# A helical minibinder against a DUF4062 domain

## The starting design and its footprint

The starting design was a 75-residue minibinder that lay with its second and third helices and its C-terminal tail against a DUF4062 domain-containing protein from a Candidatus Bathyarchaeota archaeon. All structures and binding effects described here were computed, and none was measured.

Target sequence: MRIYISARNMYHEETAKIARFLEKHGHIVYYSAKDTYQDAPSGEIFLNNLVLIRNADVFITYFTKEGCYGVDSAVEVGMAAEAGKPIIGFIDLKEEHMDRFNTRFKKDIMFSGAFDHMFTDLEEFAEYLIKM

Starting binder sequence: NPFLDKYKGLSMKEFAEAGRQRSKYLVAAFKKAESGDATDADRAEYKKAEKQFVAMVDAFHENFKDDPDYENAPQ

Here is the predicted structure of the unmutated complex.
Amino acid sequence: MRIYISARNMYHEETAKIARFLEKHGHIVYYSAKDTYQDAPSGEIFLNNLVLIRNADVFITYFTKEGCYGVDSAVEVGMAAEAGKPIIGFIDLKEEHMDRFNTRFKKDIMFSGAFDHMFTDLEEFAEYLIKM
Amino acid sequence: NPFLDKYKGLSMKEFAEAGRQRSKYLVAAFKKAESGDATDADRAEYKKAEKQFVAMVDAFHENFKDDPDYENAPQ
Repeated sequence: MRIYISARNMYHEETAKIARFLEKHGHIVYYSAKDTYQDAPSGEIFLNNLVLIRNADVFITYFTKEGCYGVDSAVEVGMAAEAGKPIIGFIDLKEEHMDRFNTRFKKDIMFSGAFDHMFTDLEEFAEYLIKM
Repeated sequence: NPFLDKYKGLSMKEFAEAGRQRSKYLVAAFKKAESGDATDADRAEYKKAEKQFVAMVDAFHENFKDDPDYENAPQ
């Protein structure tokens, strides 16, 4: 499958590990920190990400480390929802960050309301993608 | 995918630069297709540019997936 991973660029190292894992399972994986030109004008980056999302089979939001997400994640989820893509969350947070993450995520209804399924276990997540 | 062979012999960085030119072309085609005087030909050209951009990205992944710097690029 073609998979788009939405994650903060500051988490590019963590995102690369998830991408490599999925690539080893035979998927093609896109994420902005790798697949866009970071010195390009914002309109170019926006369009690049939109096009990659439209061409993906599955859209994933990856929540790692402190669990920070920004406006870019919400915009990308909106693009995926409009394109009719399955929207999956993968939560990979330390326990100390879970309460803050859950409190914010619950309140951000235009973001959280778009998710079809959430996973916390990498192998369970990978099995779900295979069965899709 | 026509881009698997199109830039044969390029380094990963050189391939990424060719991809940047595709990205710039995509932006130009998008702006024309969204303009108030866009024609059906302009909209068709944008769809072609969109597909070419994705094919270029896919070819980068396939051609360089085993390169030790693969995860640090493209620029």

Binder helix 2 ran past the target's Tyr37 loop and on to its Glu44 and Leu47. Binder helix 3 covered the target's Val51 and Leu52 and reached the strands bearing Arg2 and Tyr30. The tail rested beside the target's Lys34.

## The tail and helix 2

With E50L/E71H/P74I applied, predicted binding fell sharply, and the variant could not be placed reliably on the target. The binder's Glu50 and Glu71 had formed salt bridges with the target's Arg54 and Arg20, respectively, while its Pro74 lay against the target's Lys34, Asp35 and Tyr37. Removing both acids may have been costly, but the three mutations could not be judged separately.

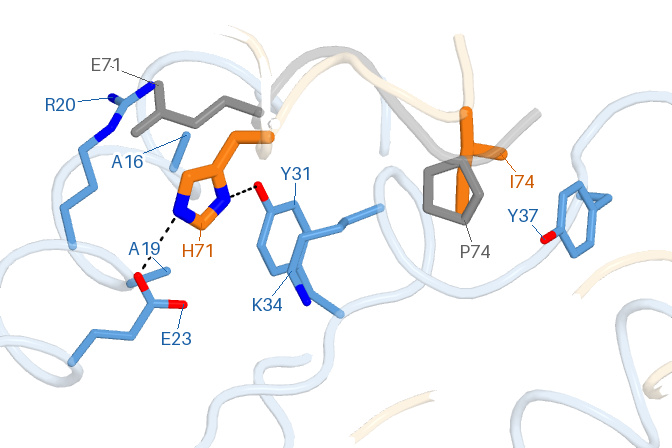
E71H and P74I near the target's Arg20, Lys34 and Tyr37, with old side chains gray, new ones orange and target residues blue. Only one of the repeated predictions is pictured each time, with dashes for its possible hydrogen bonds; some don't hold up in repeat predictions, and the text doesn't count them.

F30L seemed to hurt binding in the model. The binder's Leu30 still touched the target's Leu47, as Phe30 had, but the binder's Arg20 lost contact with the target's Ala40 and Glu44. The larger ring may have filled this spot better, though the contacts left the cause unclear.

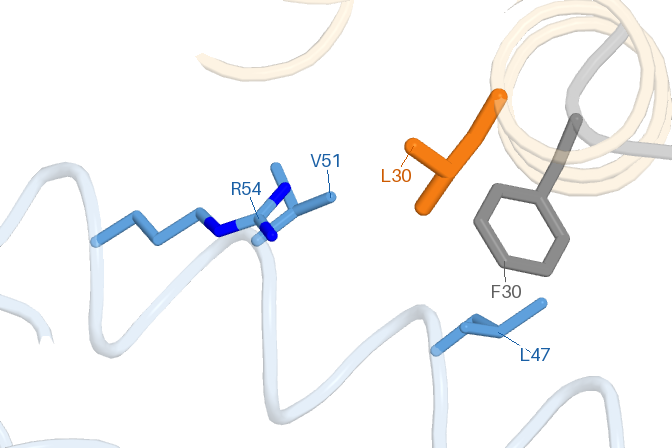
F30L beside the target's Leu47, Val51 and Arg54.

The Y70E variant's predicted affinity was lower than that of the best design so far. The binder's Tyr70 had hydrogen-bonded to the target's Glu23 and Lys34 and leaned on that lysine, whereas Glu70 only grazed the target's His12 and Glu13. The binder's Glu71 also lost its salt bridge, suggesting that the ring had helped position the tail.

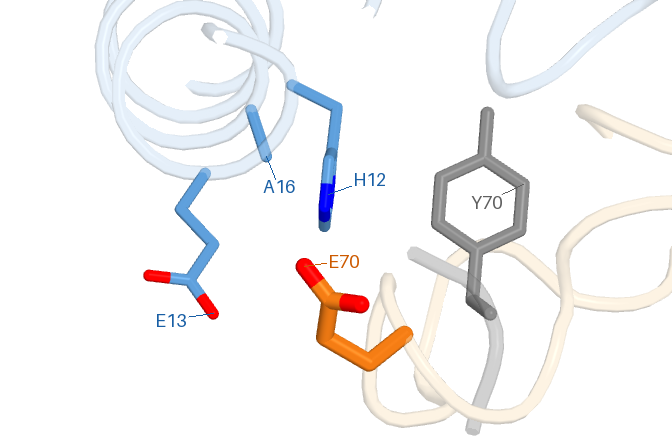
Y70E near the target's His12, Glu13 and Ala16, with the old binder laid onto the new pose.

Given R20Y, the binder was expected to bind far less readily. Its Arg20 had formed salt bridges with the target's Asp39 and Glu44 and touched Tyr37 and Ala40. Tyr20 kept only the contacts with Tyr37, including a backbone hydrogen bond. A neutral ring was probably a poor substitute for a long, positive side chain between two acids.

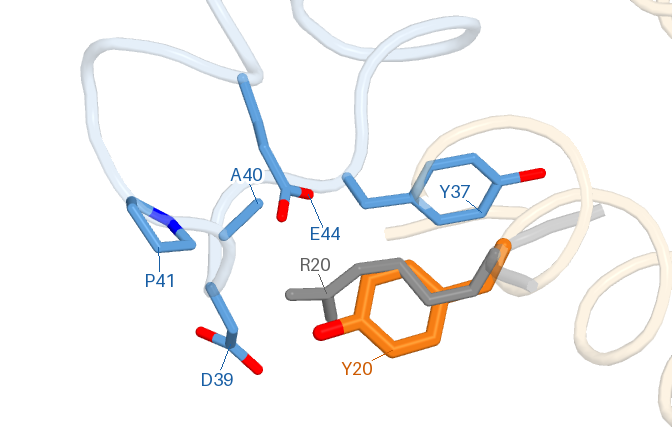
R20Y beside the target's Tyr37, Asp39 and Glu44.

With Y7F/K51Q/P74H applied, predicted binding was enhanced, and this variant became the best design so far. Binder positions 7 and 51 had no lasting target contact before or after. His74 stayed against the target's Tyr37 and hydrogen-bonded to the backbone of Lys34. Its own backbone also bonded to that of the target's Gln38, using an amide hydrogen that proline lacks. This made P74H the likeliest contributor, although it was not tested alone.

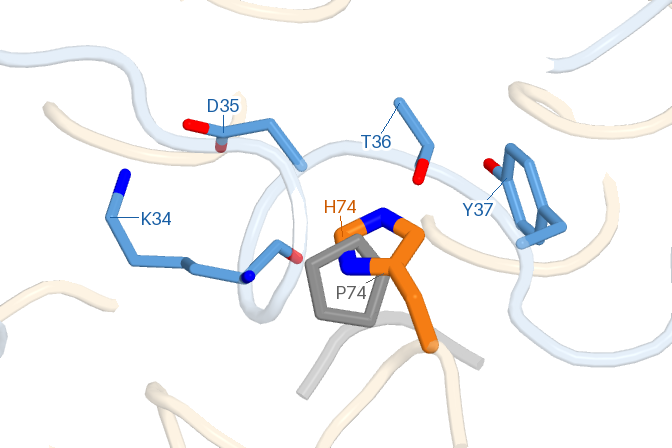
P74H along the target's Lys34, Asp35, Thr36 and Tyr37.

A16Q appeared neutral for computed binding and was not kept. Like Ala16, the binder's Gln16 made a backbone hydrogen bond to the target's Tyr37. That bond needed no particular side chain, and the longer, polar one found no partner of its own.

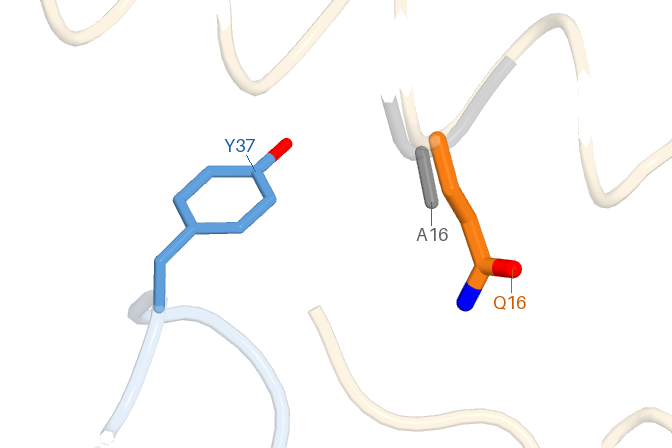
A16Q next to the target's Tyr37.

## The face around the target's Leu47 and Val51

The K24R/L26P/E71A variant's modelled affinity was far below that of the best design so far. The binder's Arg24 gained a salt bridge to the target's Glu44, which Lys24 had only brushed. However, Pro26 gave up leucine's contact with the target's Leu47, and Ala71 lost the salt bridge to the target's Arg20. Proline disrupts the hydrogen bonding within a helix, so a distorted helix 2 was a plausible cause.

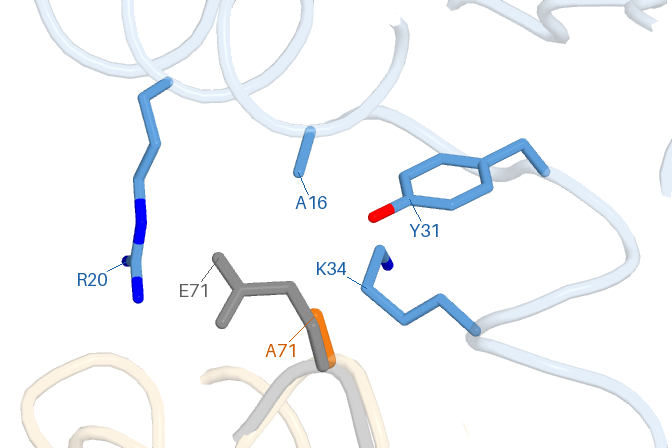
E71A near the target's Arg20, Tyr31 and Lys34.

Carrying Y46L/F53L/V54T, the binder was predicted to bind less readily. Its Leu46 lost tyrosine's faint contacts, and Thr54 met the target's Asn55 as valine had. At binder position 53, Phe had touched the target's Asn48 and Leu52, while Leu touched Asn48 and Val51. Leucine may have been too short to cover this patch.

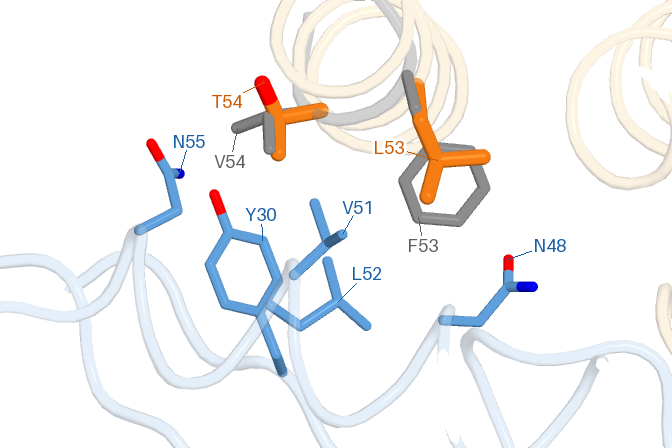
F53L and V54T facing the target's Asn48, Val51, Leu52 and Asn55.

With L26M/F53L/E71A applied, binding was reduced in the model. The binder's Met26 extended leucine's contact with the target's Leu47 to Asn48 and Val51. Its Leu53, however, only skimmed the surface, and Ala71 again could not pair with the target's Arg20. Either loss could have outweighed methionine's wider reach.

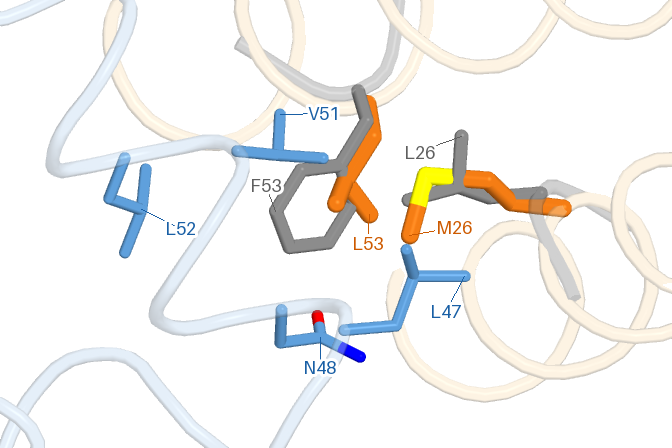
L26M and F53L against the target's Leu47, Asn48, Val51 and Leu52.

D66Y seemed to leave predicted binding unchanged and was not carried forward. This binder loop position made no sustained target contact as either aspartate or tyrosine, so the added ring presumably had nothing to bury itself against.

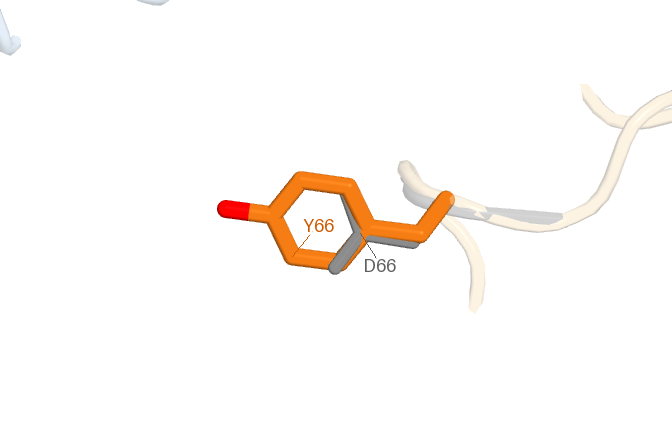
D66Y, with no target residue close enough to be drawn.

The F53M variant's computed affinity was about level with that of the best design so far, which retained Phe53. The binder's Met53 kept the ring's contacts with the target's Asn48 and Leu52 and added Val51. Reach therefore seemed to matter more here than aromaticity. The binder's Arg20 lost its salt bridge to the target's Glu44 here too, so that loss alone was a weak explanation for earlier setbacks.

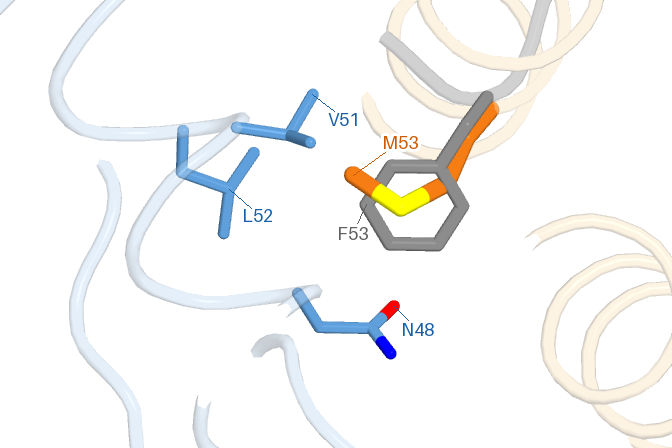
F53M over the target's Asn48, Val51 and Leu52.

## The target's Tyr37 and the edges of the interface

After A16V, the binder was expected to bind more readily, and this became the best design so far. Its Val16 kept the backbone hydrogen bond to the target's Tyr37 and also nestled against that residue, which neither alanine nor glutamine had done. The binder's His74 gained contact with the target's Thr36. A compact hydrophobic side chain apparently suited the space beside the tyrosine.

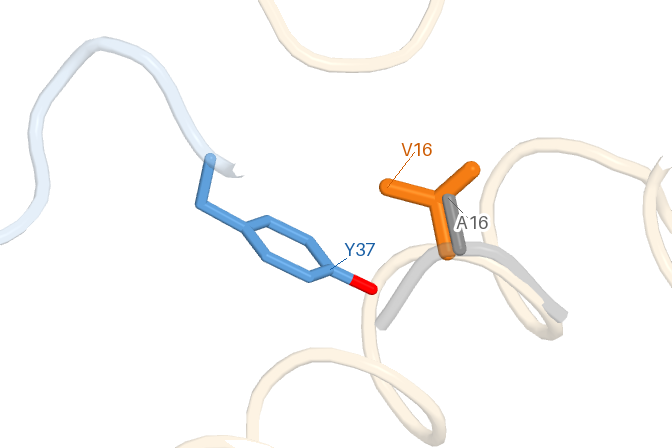
A16V next to the target's Tyr37.

With L26F/Y46R added, predicted binding weakened. The binder's Phe26 touched the target's Val51 as well as Leu47. But the binder's Tyr46 had by now been hydrogen-bonding to the target's Arg54, and Arg46 held no contact. The salt bridge from the binder's Glu50 to that arginine also vanished, possibly because another positive charge had been placed nearby.

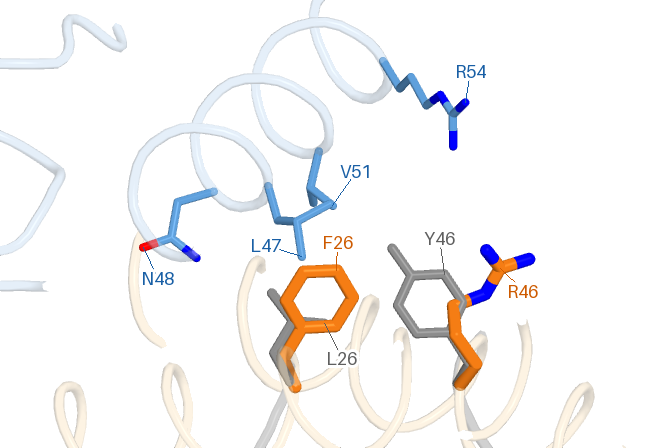
L26F and Y46R near the target's Leu47, Val51 and Arg54.

N72F looked binding-neutral in the prediction and was set aside. The binder's Phe72 rested on the target's His12, which asparagine had scarcely reached, and the backbone of the binder's Glu71 gained a hydrogen bond to the same histidine. These peripheral contacts may have been too exposed to matter.

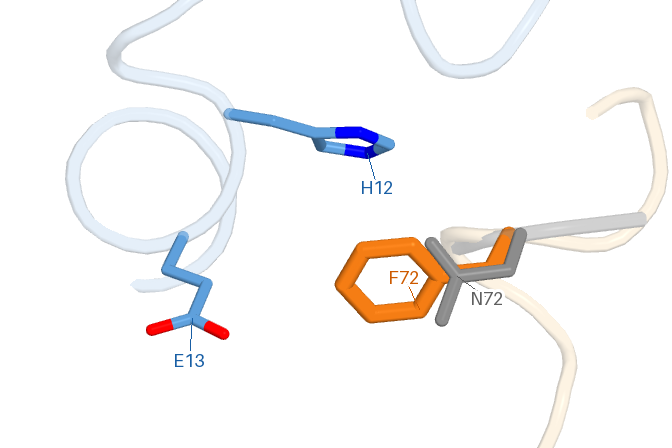
N72F beside the target's His12 and Glu13.

The V16W/V57M variant's expected affinity was lower than that of the best design so far. The binder's Trp16 spread from the target's Tyr37 onto Asp35 and Thr36, and Met57 kept valine's contacts while adding a backbone hydrogen bond to the target's Tyr30. Yet the binder's Phe53 left the target's Leu52, and its His61 left the target's Tyr30 and Lys34. The extra bulk may have displaced these neighbors.

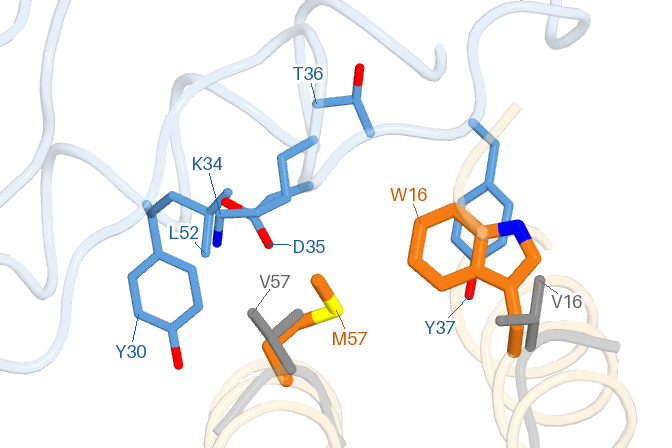
V16W and V57M near the target's Tyr30, Asp35, Tyr37 and Leu52.

## Helix 3 and the target's strands

With V54A/H61Q, the binder was predicted to bind more readily, making this the best design so far. Its Ala54 still touched the target's Asn55. Its Gln61 traded histidine's contacts with the target's Tyr30, Lys34 and Asp35 for packing against Glu23 and Ile28 and hydrogen bonds to the backbone of His27 and Val29. A glutamine amide can both donate and accept such bonds, which suits a strand edge. The smaller alanine may also have let the helix settle closer, so the credit could not be divided.

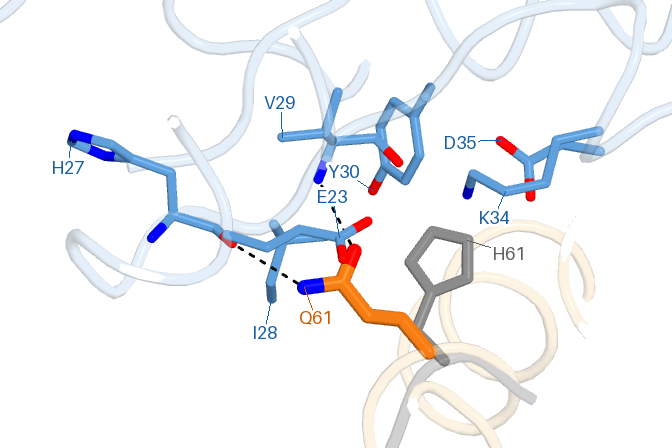
H61Q among the target's Glu23, His27, Ile28, Val29, Lys34 and Asp35.

R20W/Q61I appeared to damage predicted binding severely, leaving no trustworthy model of the complex. Tryptophan could not replace the binder's Arg20 in its salt bridges to the target's Asp39 and Glu44, and isoleucine could not reproduce Gln61's hydrogen bonds to the target backbone. The result agreed with R20Y, although both mutations may have contributed.

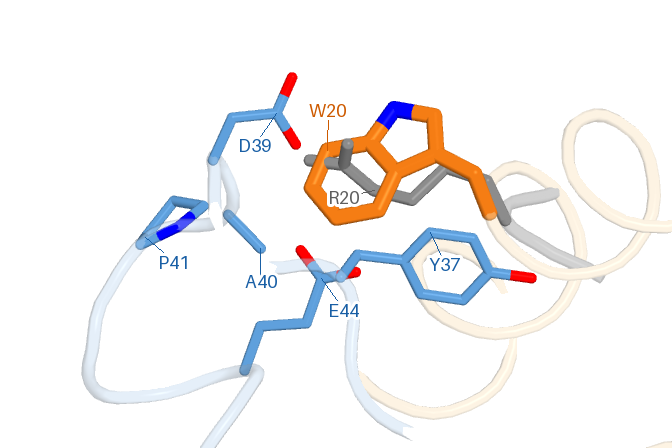
R20W near the target's Tyr37, Asp39 and Glu44, with the variant laid onto the earlier design's pose.

The V16F/D58G variant's modelled affinity was much lower than that of the best design so far. The binder's Phe16 retained valine's contacts with the target's Tyr37. Its Asp58 had formed a salt bridge with the target's Arg2, hydrogen-bonded to Tyr30 and touched Ile28, whereas Gly58 only brushed the latter two. Glycine also tends to destabilize helices, making D58G the likelier cause, though it was not isolated.

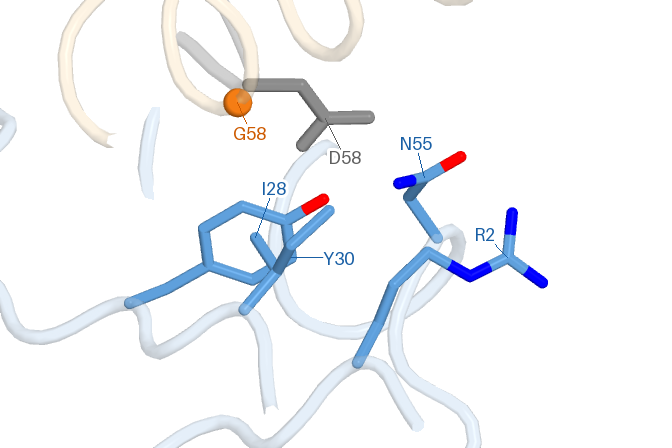
D58G facing the target's Arg2, Ile28 and Tyr30.

## What this target wants from a binder

The best design overall carried Y7F/A16V/K51Q/V54A/H61Q/P74H. Its interface was modelled with confidence, and its predicted binding was far better than that of the starting design.

Final binder sequence: NPFLDKFKGLSMKEFVEAGRQRSKYLVAAFKKAESGDATDADRAEYKKAEQQFAAMVDAFQENFKDDPDYENAHQ

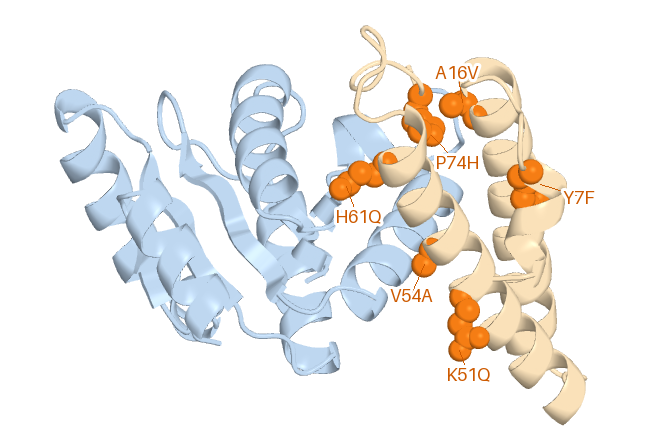
The final complex, with the target pale blue, the binder pale orange and side chains that differ from the start shown as orange spheres.

On binder helix 2, the predictions favored arginine at position 20, facing the target's Asp39 and Glu44, and a compact hydrophobic valine at 16 against the target's Tyr37. Phenylalanine at 30 did better than leucine beside the target's Leu47, where the binder's Leu26 also sat.

On helix 3, they favored phenylalanine or methionine at binder position 53, over the target's Val51 and Leu52, with valine at 57 nearby. In the tail, they favored tyrosine at 70 against the target's Glu23 and Lys34. Support for other choices came from combined mutations only. These were acids at binder positions 50, 58 and 71, paired with the target's Arg54, Arg2 and Arg20, respectively, a small alanine at 54, and glutamine at 61 and histidine at 74 to bond with the target's backbone.

The predictions argued against aromatic replacements for the binder's Arg20 and, less directly, against removing those acids or putting proline or glycine into the contacting helices. Rings added at peripheral binder positions 66 and 72 brought no predicted gain, and extra contacts tended not to pay when existing ones were lost.